Engineer: What surface does this minibinder cover on mouse proteasome subunit beta type-4?

The target sequence is: TQNPMVTGTSVLGVKFDGGVVIAADMLGSYGSLARFRNISRIMRVNDSTMLGASGDYADFQYLKQVLGQMVIDEELLGDGHSYSPRAIHSWLTRAMYSRRSKMNPLWNTMVIGGYADGESFLGYVDMLGVAYEAPSLATGYGAYLAQPLLREVLEKQPVLSQTEARELVERCMRVLYYRDARSYNRFQIATVTEKGVEIEGPLSAQTNWDIAHMISGFE

The starting binder, 89 residues long, is: MSKKEFKRKLAYIFRSGEKELAKLGEENGVKFVLQGFDDEDFNPDDFTIFDFLMVINMIMILIQFFGAEPVKPIIVKFFKDVIELIKEQ

In silico complex, binder last:
């Protein structure tokens, strides 16, 4: 019997004034086969932090279990504090670095979004333990297809409202759907603000075909 | 030179490259955070293929954000230093 790797493609993330938005499609691929079309690649870690994962879905599920237990253990201590987004990012970075050093990497590139103490946090961690913070980011082919658009917008307008960030992410998801053969037009958007983490989906991007037939005949 | 001495010198070249890449990133809004990056954690005797791959990945990330031109001088210096070290063997 074979235990094949199921993988997810890009995760996008953008800061806005008062929070962070991330997005990922709901596709788990087995090679070039669209094997699972309704999986979640986004998790709520705690009230201030969310995470989206690309790469191996089983490794992501393992990380969900570990992070979930870590948050539960913290709540049982009852000291009134929760892990900050930066603390979760640091923990995850150390975990990824440790596993690759033991020649047993977790096959993921992940985006951490959070909002705490009036600060938006957006971080990246990959299977080698390379980590960084940035105002916007994308994993996988999204780094080539969407990141230039994210950067172009943010260079002109460094601070986005929640609505503007949401619209930008949806626009980028459309670009990925048109140009990334491993993408899928069924996705989730998650937002973290002072009010906590909200995950929405399944959603679909409006396509140029909807607009094109109203204008007529253009190909 | 010995294999151990070569490995240690190579590790320092990679460390210098990582610091320059991280500095370029930070100047432009990409703030790298690497576990093996702090001076107190650096041990040239522990240098492995994974440390090489981390440098490559940092380069690719910066190219994704800023294009190749700002990164090119760092890449050129890095490989020049590696070549000079190989010539010393």
């Amino acid at each position: 019997t074979q235990n094949p790797m199921v993988t997810g493609t890009s995760v996008l993330g953008v800061k806005f004034d008062g929070g962070v938005v991330i997005a990922a499609d709901m596709l788990g691929s087995y090679g070039s086969l669209a094997r699972f079309r309704n999986i979640s690649r986004i998790m709520r870690v705690n009230d201030s932090t969310m995470l989206g994962a690309s790469g191996d879905y089983a490794d992501f599920q393992y990380l969900k279990q570990v992070l979930g237990q870590m948050v539960i253990d913290e709540e049982l201590l009852g000291d009134g504090h929760s892990y900050s987004p930066r603390a979760i990012h640091s923990w995850l970075t150390r975990a990824m670095y440790s596993r690759r050093s033991k020649m047993n990497p977790l096959w993921n590139t992940m985006v951490i979004g959070g909002y705490a103490d009036g600060e938006s946090f957006l971080g990246y961690v990959d299977m080698l333990g390379v980590a960084y913070e940035a105002p916007s980011l994308a994993t996988g082919y999204g780094a080539y297809l969407a990141q230039p658009l994210l950067r172009e917008v943010l260079e002109k307008q460094p601070v986005l409202s929640q609505t503007e960030a949401r619209e930008l992410v949806e626009r980028c998801m459309r670009v990925l759907y048109y140009r990334d053969a491993r993408s899928y037009n069924r996705f989730q958007i998650a937002t973290v603000t002072e009010k906590g983490v909200e995950i929405e989906g399944p959603l679909s991007a409006q396509t140029n075909w909807d607009i094109a037939h109203m204008i007529s005949g253009f190909e | 030179m010995s294999k151990k001495e070569f490995k240690r010198k190579l590790a320092y070249i990679f460390r210098s490259g990582e610091k320059e890449l991280a500095k370029l990133g930070e100047e432009n809004g990409v703030k790298f955070v690497l576990q093996g990056f702090d001076d107190e954690d650096f041990n040239p005797d522990d240098f492995t293929i994974f440390d090489f791959l981390m440098v490559i990945n940092m380069i690719m990330i910066l190219i994704q954000f800023f294009g190749a031109e700002p990164v090119k001088p760092i890449i050129v210096k890095f490989f020049k230093d590696v070549i000079e070290l190989i010539k010393e063997q």

Analyst: It covers a patch of beta strands flanked by helices. The binder's first strand pairs with target Ala131 and Glu133. Its second helix runs from target Tyr97 and Arg100, across Val130 and Tyr132, to Tyr144 and Gln147. All structures and binding effects here are computed by a model, not measured.

Engineer: Call the best design so far the reference, beginning with this one. What does M54H+F66E do?

Analyst: Predicted binding is reduced. In the binder's second helix, His54 touches target Tyr97 and Val130 as methionine does, while Glu66 gives up phenylalanine's faint contact with target Arg151. Binder Gln64 also loses target Ala143 and Tyr144. Histidine may be too polar for its site, but either mutation could be responsible.

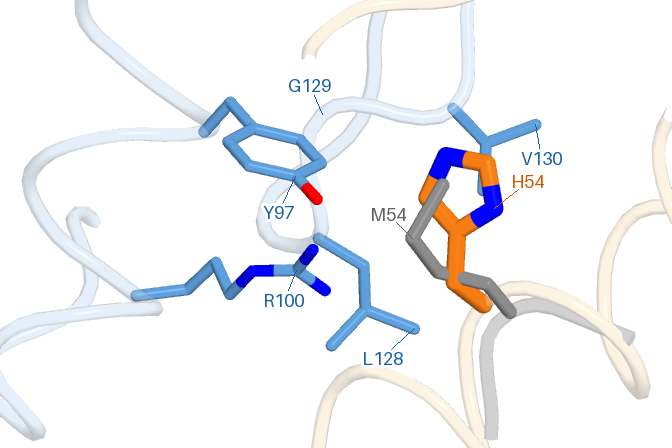
M54H beside target Tyr97, Arg100 and Val130, with the old side chain gray, the new one orange and target residues blue. Each close-up shows one of several predicted models, with close polar atoms joined by dashes; the text counts only contacts that most of the models share.

Engineer: And N57K+F66Y?

Analyst: Predicted binding is essentially unchanged, so the reference stays. Binder Asn57 hydrogen-bonds to target Asp126 and touches Leu128. Lysine instead forms a salt bridge with Asp126, bonds to Tyr124 and meets Val130. Binder Tyr66 has no lasting contact, and a few packing contacts disappear elsewhere, so gains and losses may cancel.

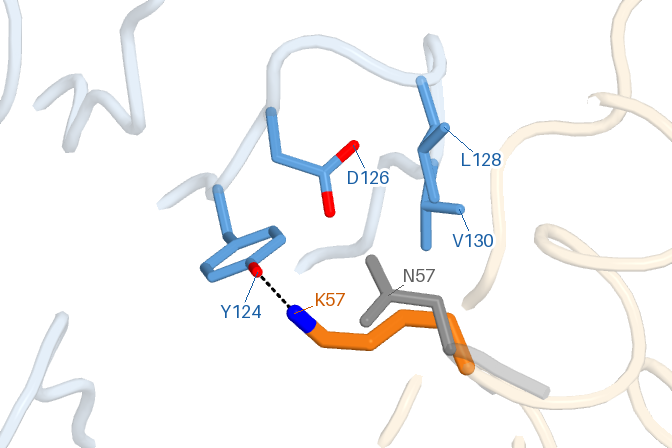
N57K with target Tyr124, Asp126, Leu128 and Val130.

Engineer: What about G29L+V30W, in the loop before the binder's first strand?

Analyst: Predicted binding is much weaker. In the reference, binder Gly29 grazes target Glu133, Ala134 and Pro135, and binder Val30 rests against target Tyr132. The mutant cannot be placed reliably, so its contacts explain nothing. Two bulky side chains may simply not fit this loop.

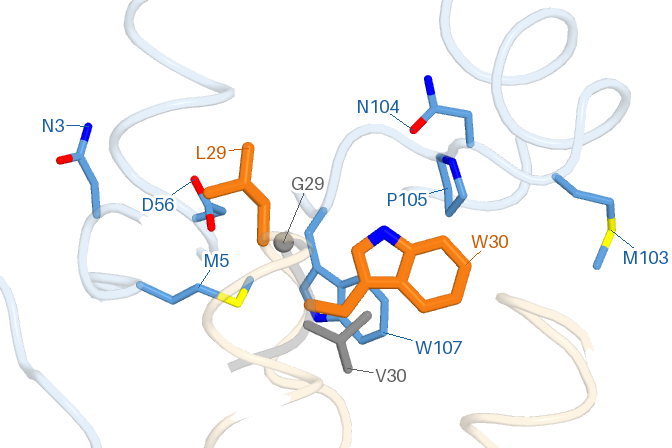
G29L+V30W, with the old binder overlaid on the new pose, near target Met103, Asn104, Pro105 and Trp107.

Engineer: How does V33K+F65N fare?

Analyst: Predicted binding is improved, and this becomes the reference. Binder residue 33 keeps its backbone hydrogen bond to target Ala131. Binder Phe65 lies against target Tyr132, Ala134 and Gln147, whereas asparagine hydrogen-bonds to Gln147 and adds a backbone bond to Arg151. A small amide plausibly suits these polar neighbours, though the lysine may contribute too.

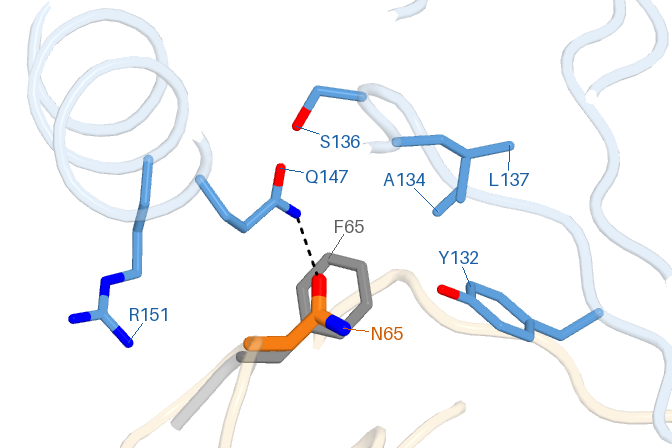
F65N among target Tyr132, Ala134, Gln147 and Arg151.

Engineer: What happens with Q35I+M60E?

Analyst: It scores slightly above the reference, and both mutations carry forward. In the loop after the binder's strand, Ile35 keeps glutamine's contacts with target Arg94 and Tyr97 and adds Thr93. Binder Glu60 hydrogen-bonds to target Tyr144, which methionine only brushes. Either the wider nonpolar contact or the new bond could account for the gain.

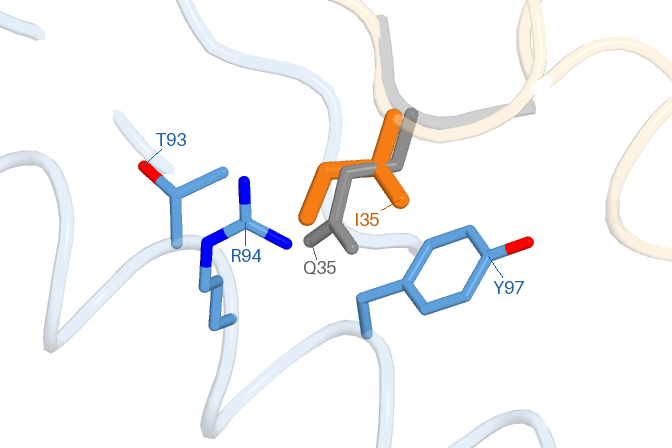
Q35I beside target Thr93, Arg94 and Tyr97.

Engineer: And V30I+N57Q+I63V?

Analyst: Predicted binding is slightly stronger, making this the reference. Binder Gln57 trades asparagine's hydrogen bond to target Asp126 for one to Tyr124 and reaches Val130, perhaps thanks to its extra carbon. Binder Ile30 still meets target Tyr132, residue 63 stays off the interface, and binder Leu53 gains contact with target Leu128. No single mutation can take the credit.

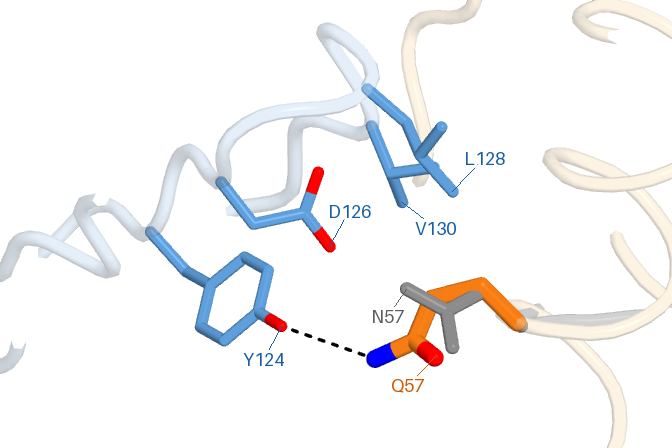
N57Q with target Tyr124, Asp126, Leu128 and Val130.

Engineer: What does R15L+K33T+M54Q give?

Analyst: It is expected to be a weaker binder. Binder residue 15 has no stable target contact either way, and Thr33 preserves the strand pairing. Binder Gln54 keeps target Val130 and hydrogen-bonds to Arg100, but loses methionine's contact with Tyr97. As with histidine, this suggests a preference for a nonpolar side chain, although neither design isolates it.

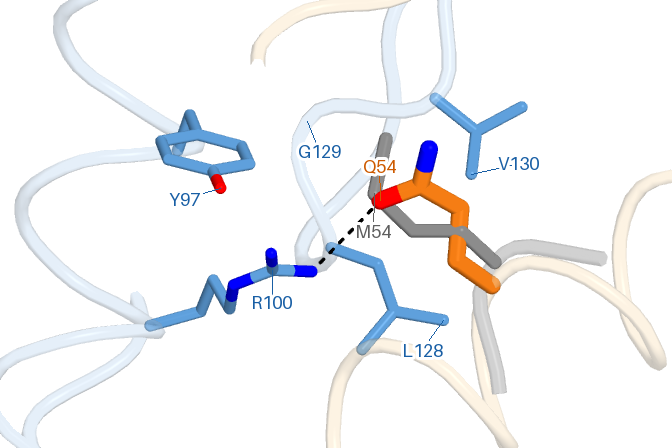
M54Q near target Tyr97, Arg100 and Val130.

Engineer: How about T48N+F50Y?

Analyst: That pair is predicted to diminish binding. Binder Asn48, in a loop, newly touches target Met103. Binder Tyr50 keeps phenylalanine's contacts with target Arg100 and Met103 and adds Pro105 and Leu128. However, binder Ile35 shifts from target Thr93 and Tyr97 toward Ser90, so the added contacts may come at the expense of fit elsewhere.

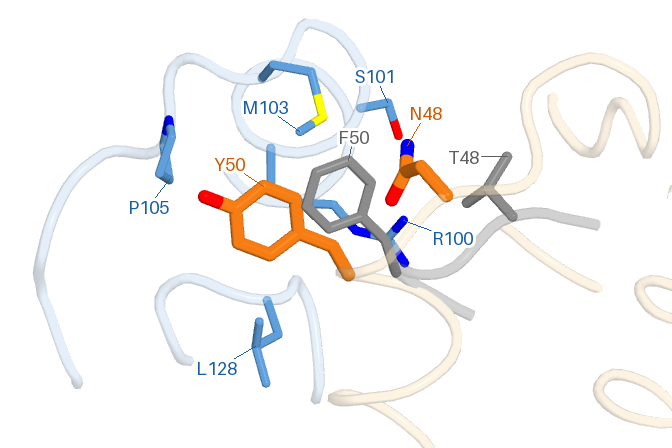
T48N+F50Y with target Arg100, Met103, Pro105 and Leu128.

Engineer: And I30V+I35P?

Analyst: Predicted binding is greatly reduced. The local contacts don't explain it: binder Val30 still touches target Tyr132, and binder Pro35 still meets target Thr93, Arg94 and Tyr97. Proline restricts the backbone and lacks an amide hydrogen, so it may strain the loop. Farther away, binder Gln64 loses its packing against target Ala143 and Tyr144.

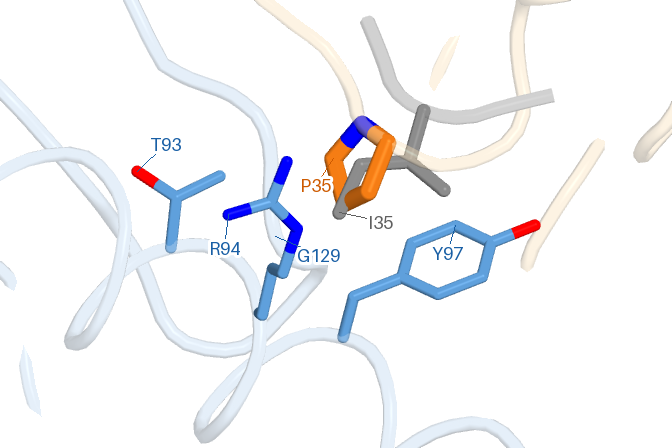
I35P beside target Thr93, Arg94, Tyr97 and Gly129.

Engineer: What comes of K31I+K33M+I35W?

Analyst: It scores far below the reference. Binder residues 31 and 33 keep their backbone bonds, and the methionine adds contact with target Ser90 and Ala131. Binder Trp35 retains target Thr93 and Arg94 but loses Tyr97, and the salt bridge from binder Asp51 to target Arg100 disappears. Tryptophan may be too large here, though removing two lysines could also matter.

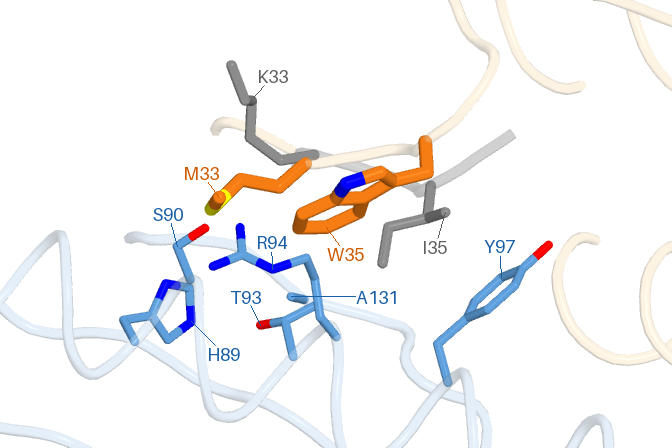
K33M+I35W near target Ser90, Thr93, Arg94, Tyr97 and Ala131.

Engineer: What about I61M+N65D?

Analyst: This design is expected to be a much weaker binder. Binder Met61 keeps target Tyr132 but loses isoleucine's contact with Tyr124. Binder Asp65 gains a salt bridge with target Arg151 while giving up the hydrogen bond to Gln147, and binder Glu60 loses its bond to target Tyr144. The new charge pair apparently cannot make up for the other changes.

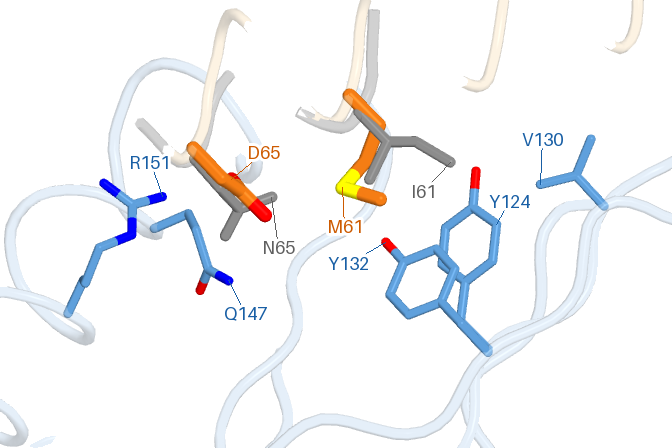
I61M+N65D with target Tyr124, Tyr132, Gln147 and Arg151.

Engineer: And K33T+I35K?

Analyst: Predicted binding is weaker. Binder Thr33 again holds the backbone bond to target Ala131. Binder Lys35 touches only target Tyr97, losing Thr93 and Arg94. A positive charge may sit poorly beside that arginine, but threonine appears in both this and an earlier losing design, so it could share the blame.

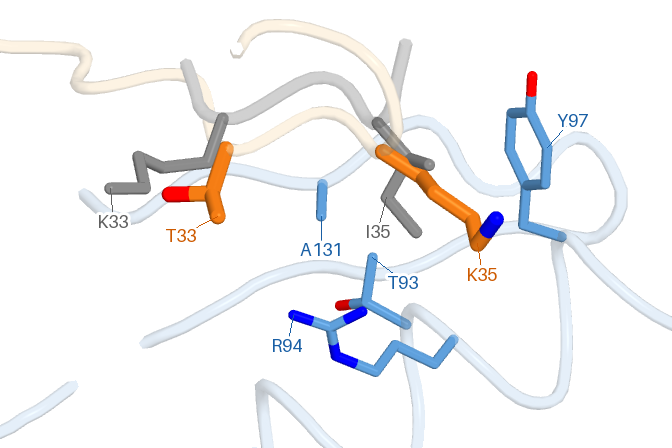
K33T+I35K beside target Thr93, Arg94, Tyr97 and Ala131.

Engineer: How does I35L+F50Q compare?

Analyst: It scores below the reference. Binder Leu35 misses target Tyr97, which suggests that shape matters there as well as hydrophobicity. Binder Gln50 stays against target Arg100 and Met103 and hydrogen-bonds to the arginine's backbone, but lacks phenylalanine's broad ring. Binder Glu60 and Gln64 also lose contacts with target Tyr144, so the cause is uncertain.

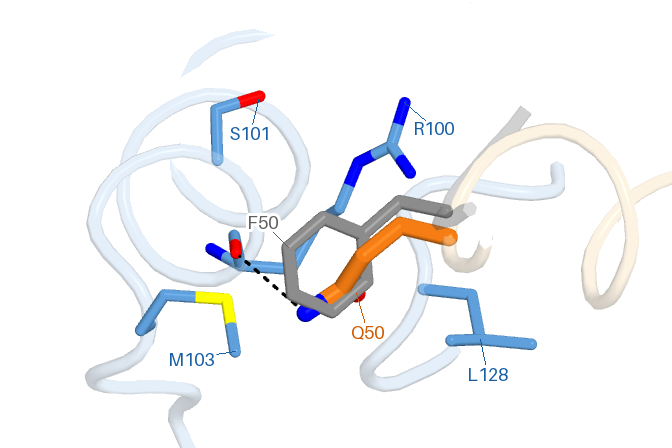
F50Q with target Arg100, Ser101, Met103 and Leu128.

Engineer: What does F50Y+Q57K do?

Analyst: It is predicted to diminish binding. Binder Tyr50 again extends to target Pro105 and Leu128. Binder Lys57 touches target Leu128 and Val130 without glutamine's hydrogen bond to Tyr124, and binder Asn65 loses its bond to target Gln147. Both Tyr50 designs fall behind, hinting that the hydroxyl is unwelcome, though each carries another mutation.

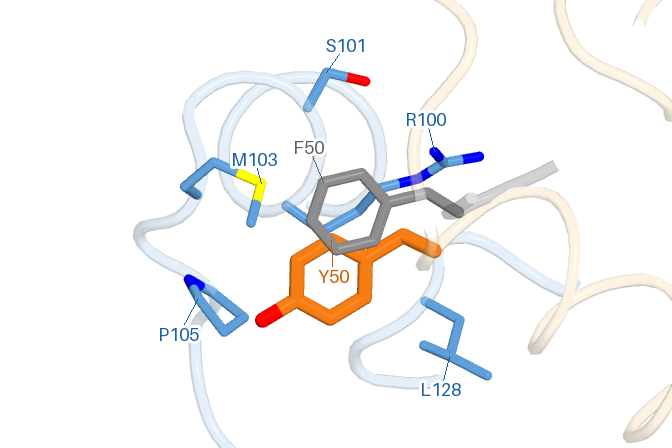
F50Y near target Arg100, Met103, Pro105 and Leu128.

Engineer: And M54N+Q64W+N65W?

Analyst: Predicted binding is sharply reduced. Binder Asn54 exchanges contact with target Tyr97 for a hydrogen bond to Arg100. Binder Trp64 leaves target Tyr144 and lies against Ala138, Ala143 and Gln147. Binder Trp65 hydrogen-bonds to target Tyr132 instead of Gln147 and spreads over Ala134 and Ser136. The rings reach more residues, but may replace better-matched interactions.

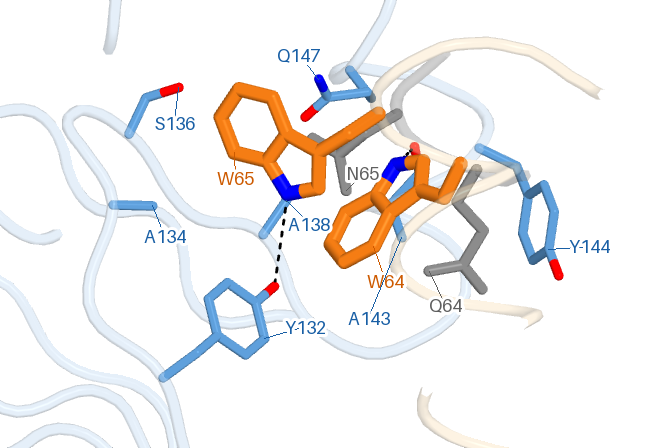
Q64W+N65W among target Tyr132, Ala134, Ala143, Tyr144 and Gln147.

Engineer: What about F14S+S16E?

Analyst: Predicted binding is slightly improved, and this becomes the reference. Both positions lie in the binder's first helix, with no persistent target contact before or after, so the contacts don't explain the gain.

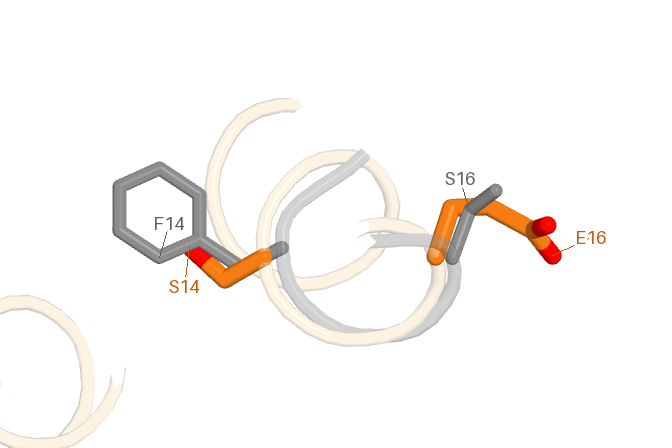
F14S+S16E, with no target residue close enough to be drawn.

Engineer: Which design is best overall?

Analyst: That last one, carrying F14S+S16E+V30I+V33K+Q35I+N57Q+M60E+I63V+F65N. Its predicted binding is far stronger than the starting design's, and its interface is modelled with confidence.

Its sequence is: MSKKEFKRKLAYISREGEKELAKLGEENGIKFKLIGFDDEDFNPDDFTIFDFLMVIQMIEILVQNFGAEPVKPIIVKFFKDVIELIKEQ

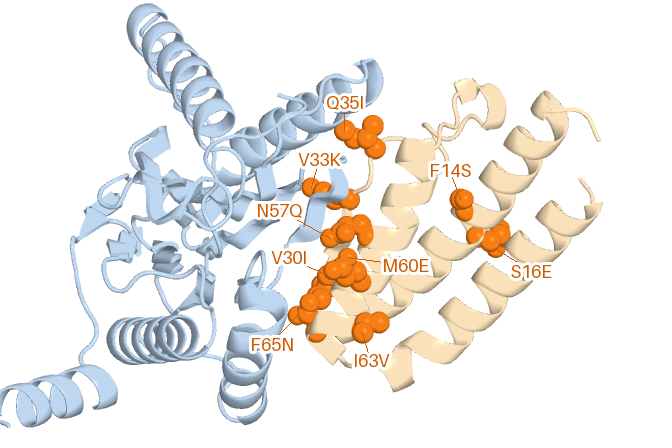
The whole final complex, with the target pale blue, the binder pale orange and side chains that differ from the start as orange spheres.

Engineer: So what does this target want from a binder?

Analyst: The predictions favor a paired strand beside a nonpolar core. Binder residues 31 and 33 bond to target Glu133 and Ala131 through the backbone, which persists with varied side chains. Binder Ile30, Phe32, Met54 and Ile61 cover target Tyr97, Tyr124, Val130 and Tyr132. Branched Ile35 fits the target helix at Thr93, Arg94 and Tyr97, while binder Phe50 and Asp51 offer a ring and a negative charge to target Arg100.

Around that core they favor neutral amides: binder Gln57 at target Tyr124, Gln64 at Tyr144, and Asn65 at Gln147. Binder Glu60 is less certain, since its hydrogen bond is absent from the final model.

They disfavor bulk at binder positions 29 and 30, polar replacements for Met54, tyrosine or glutamine at 50, tryptophans at 64 and 65, and Met61 combined with Asp65. Designs with proline, tryptophan, lysine or leucine at 35 also fall behind. Because the mutations come in groups, each preference is an inference, and extra contacts alone do not ensure stronger predicted binding.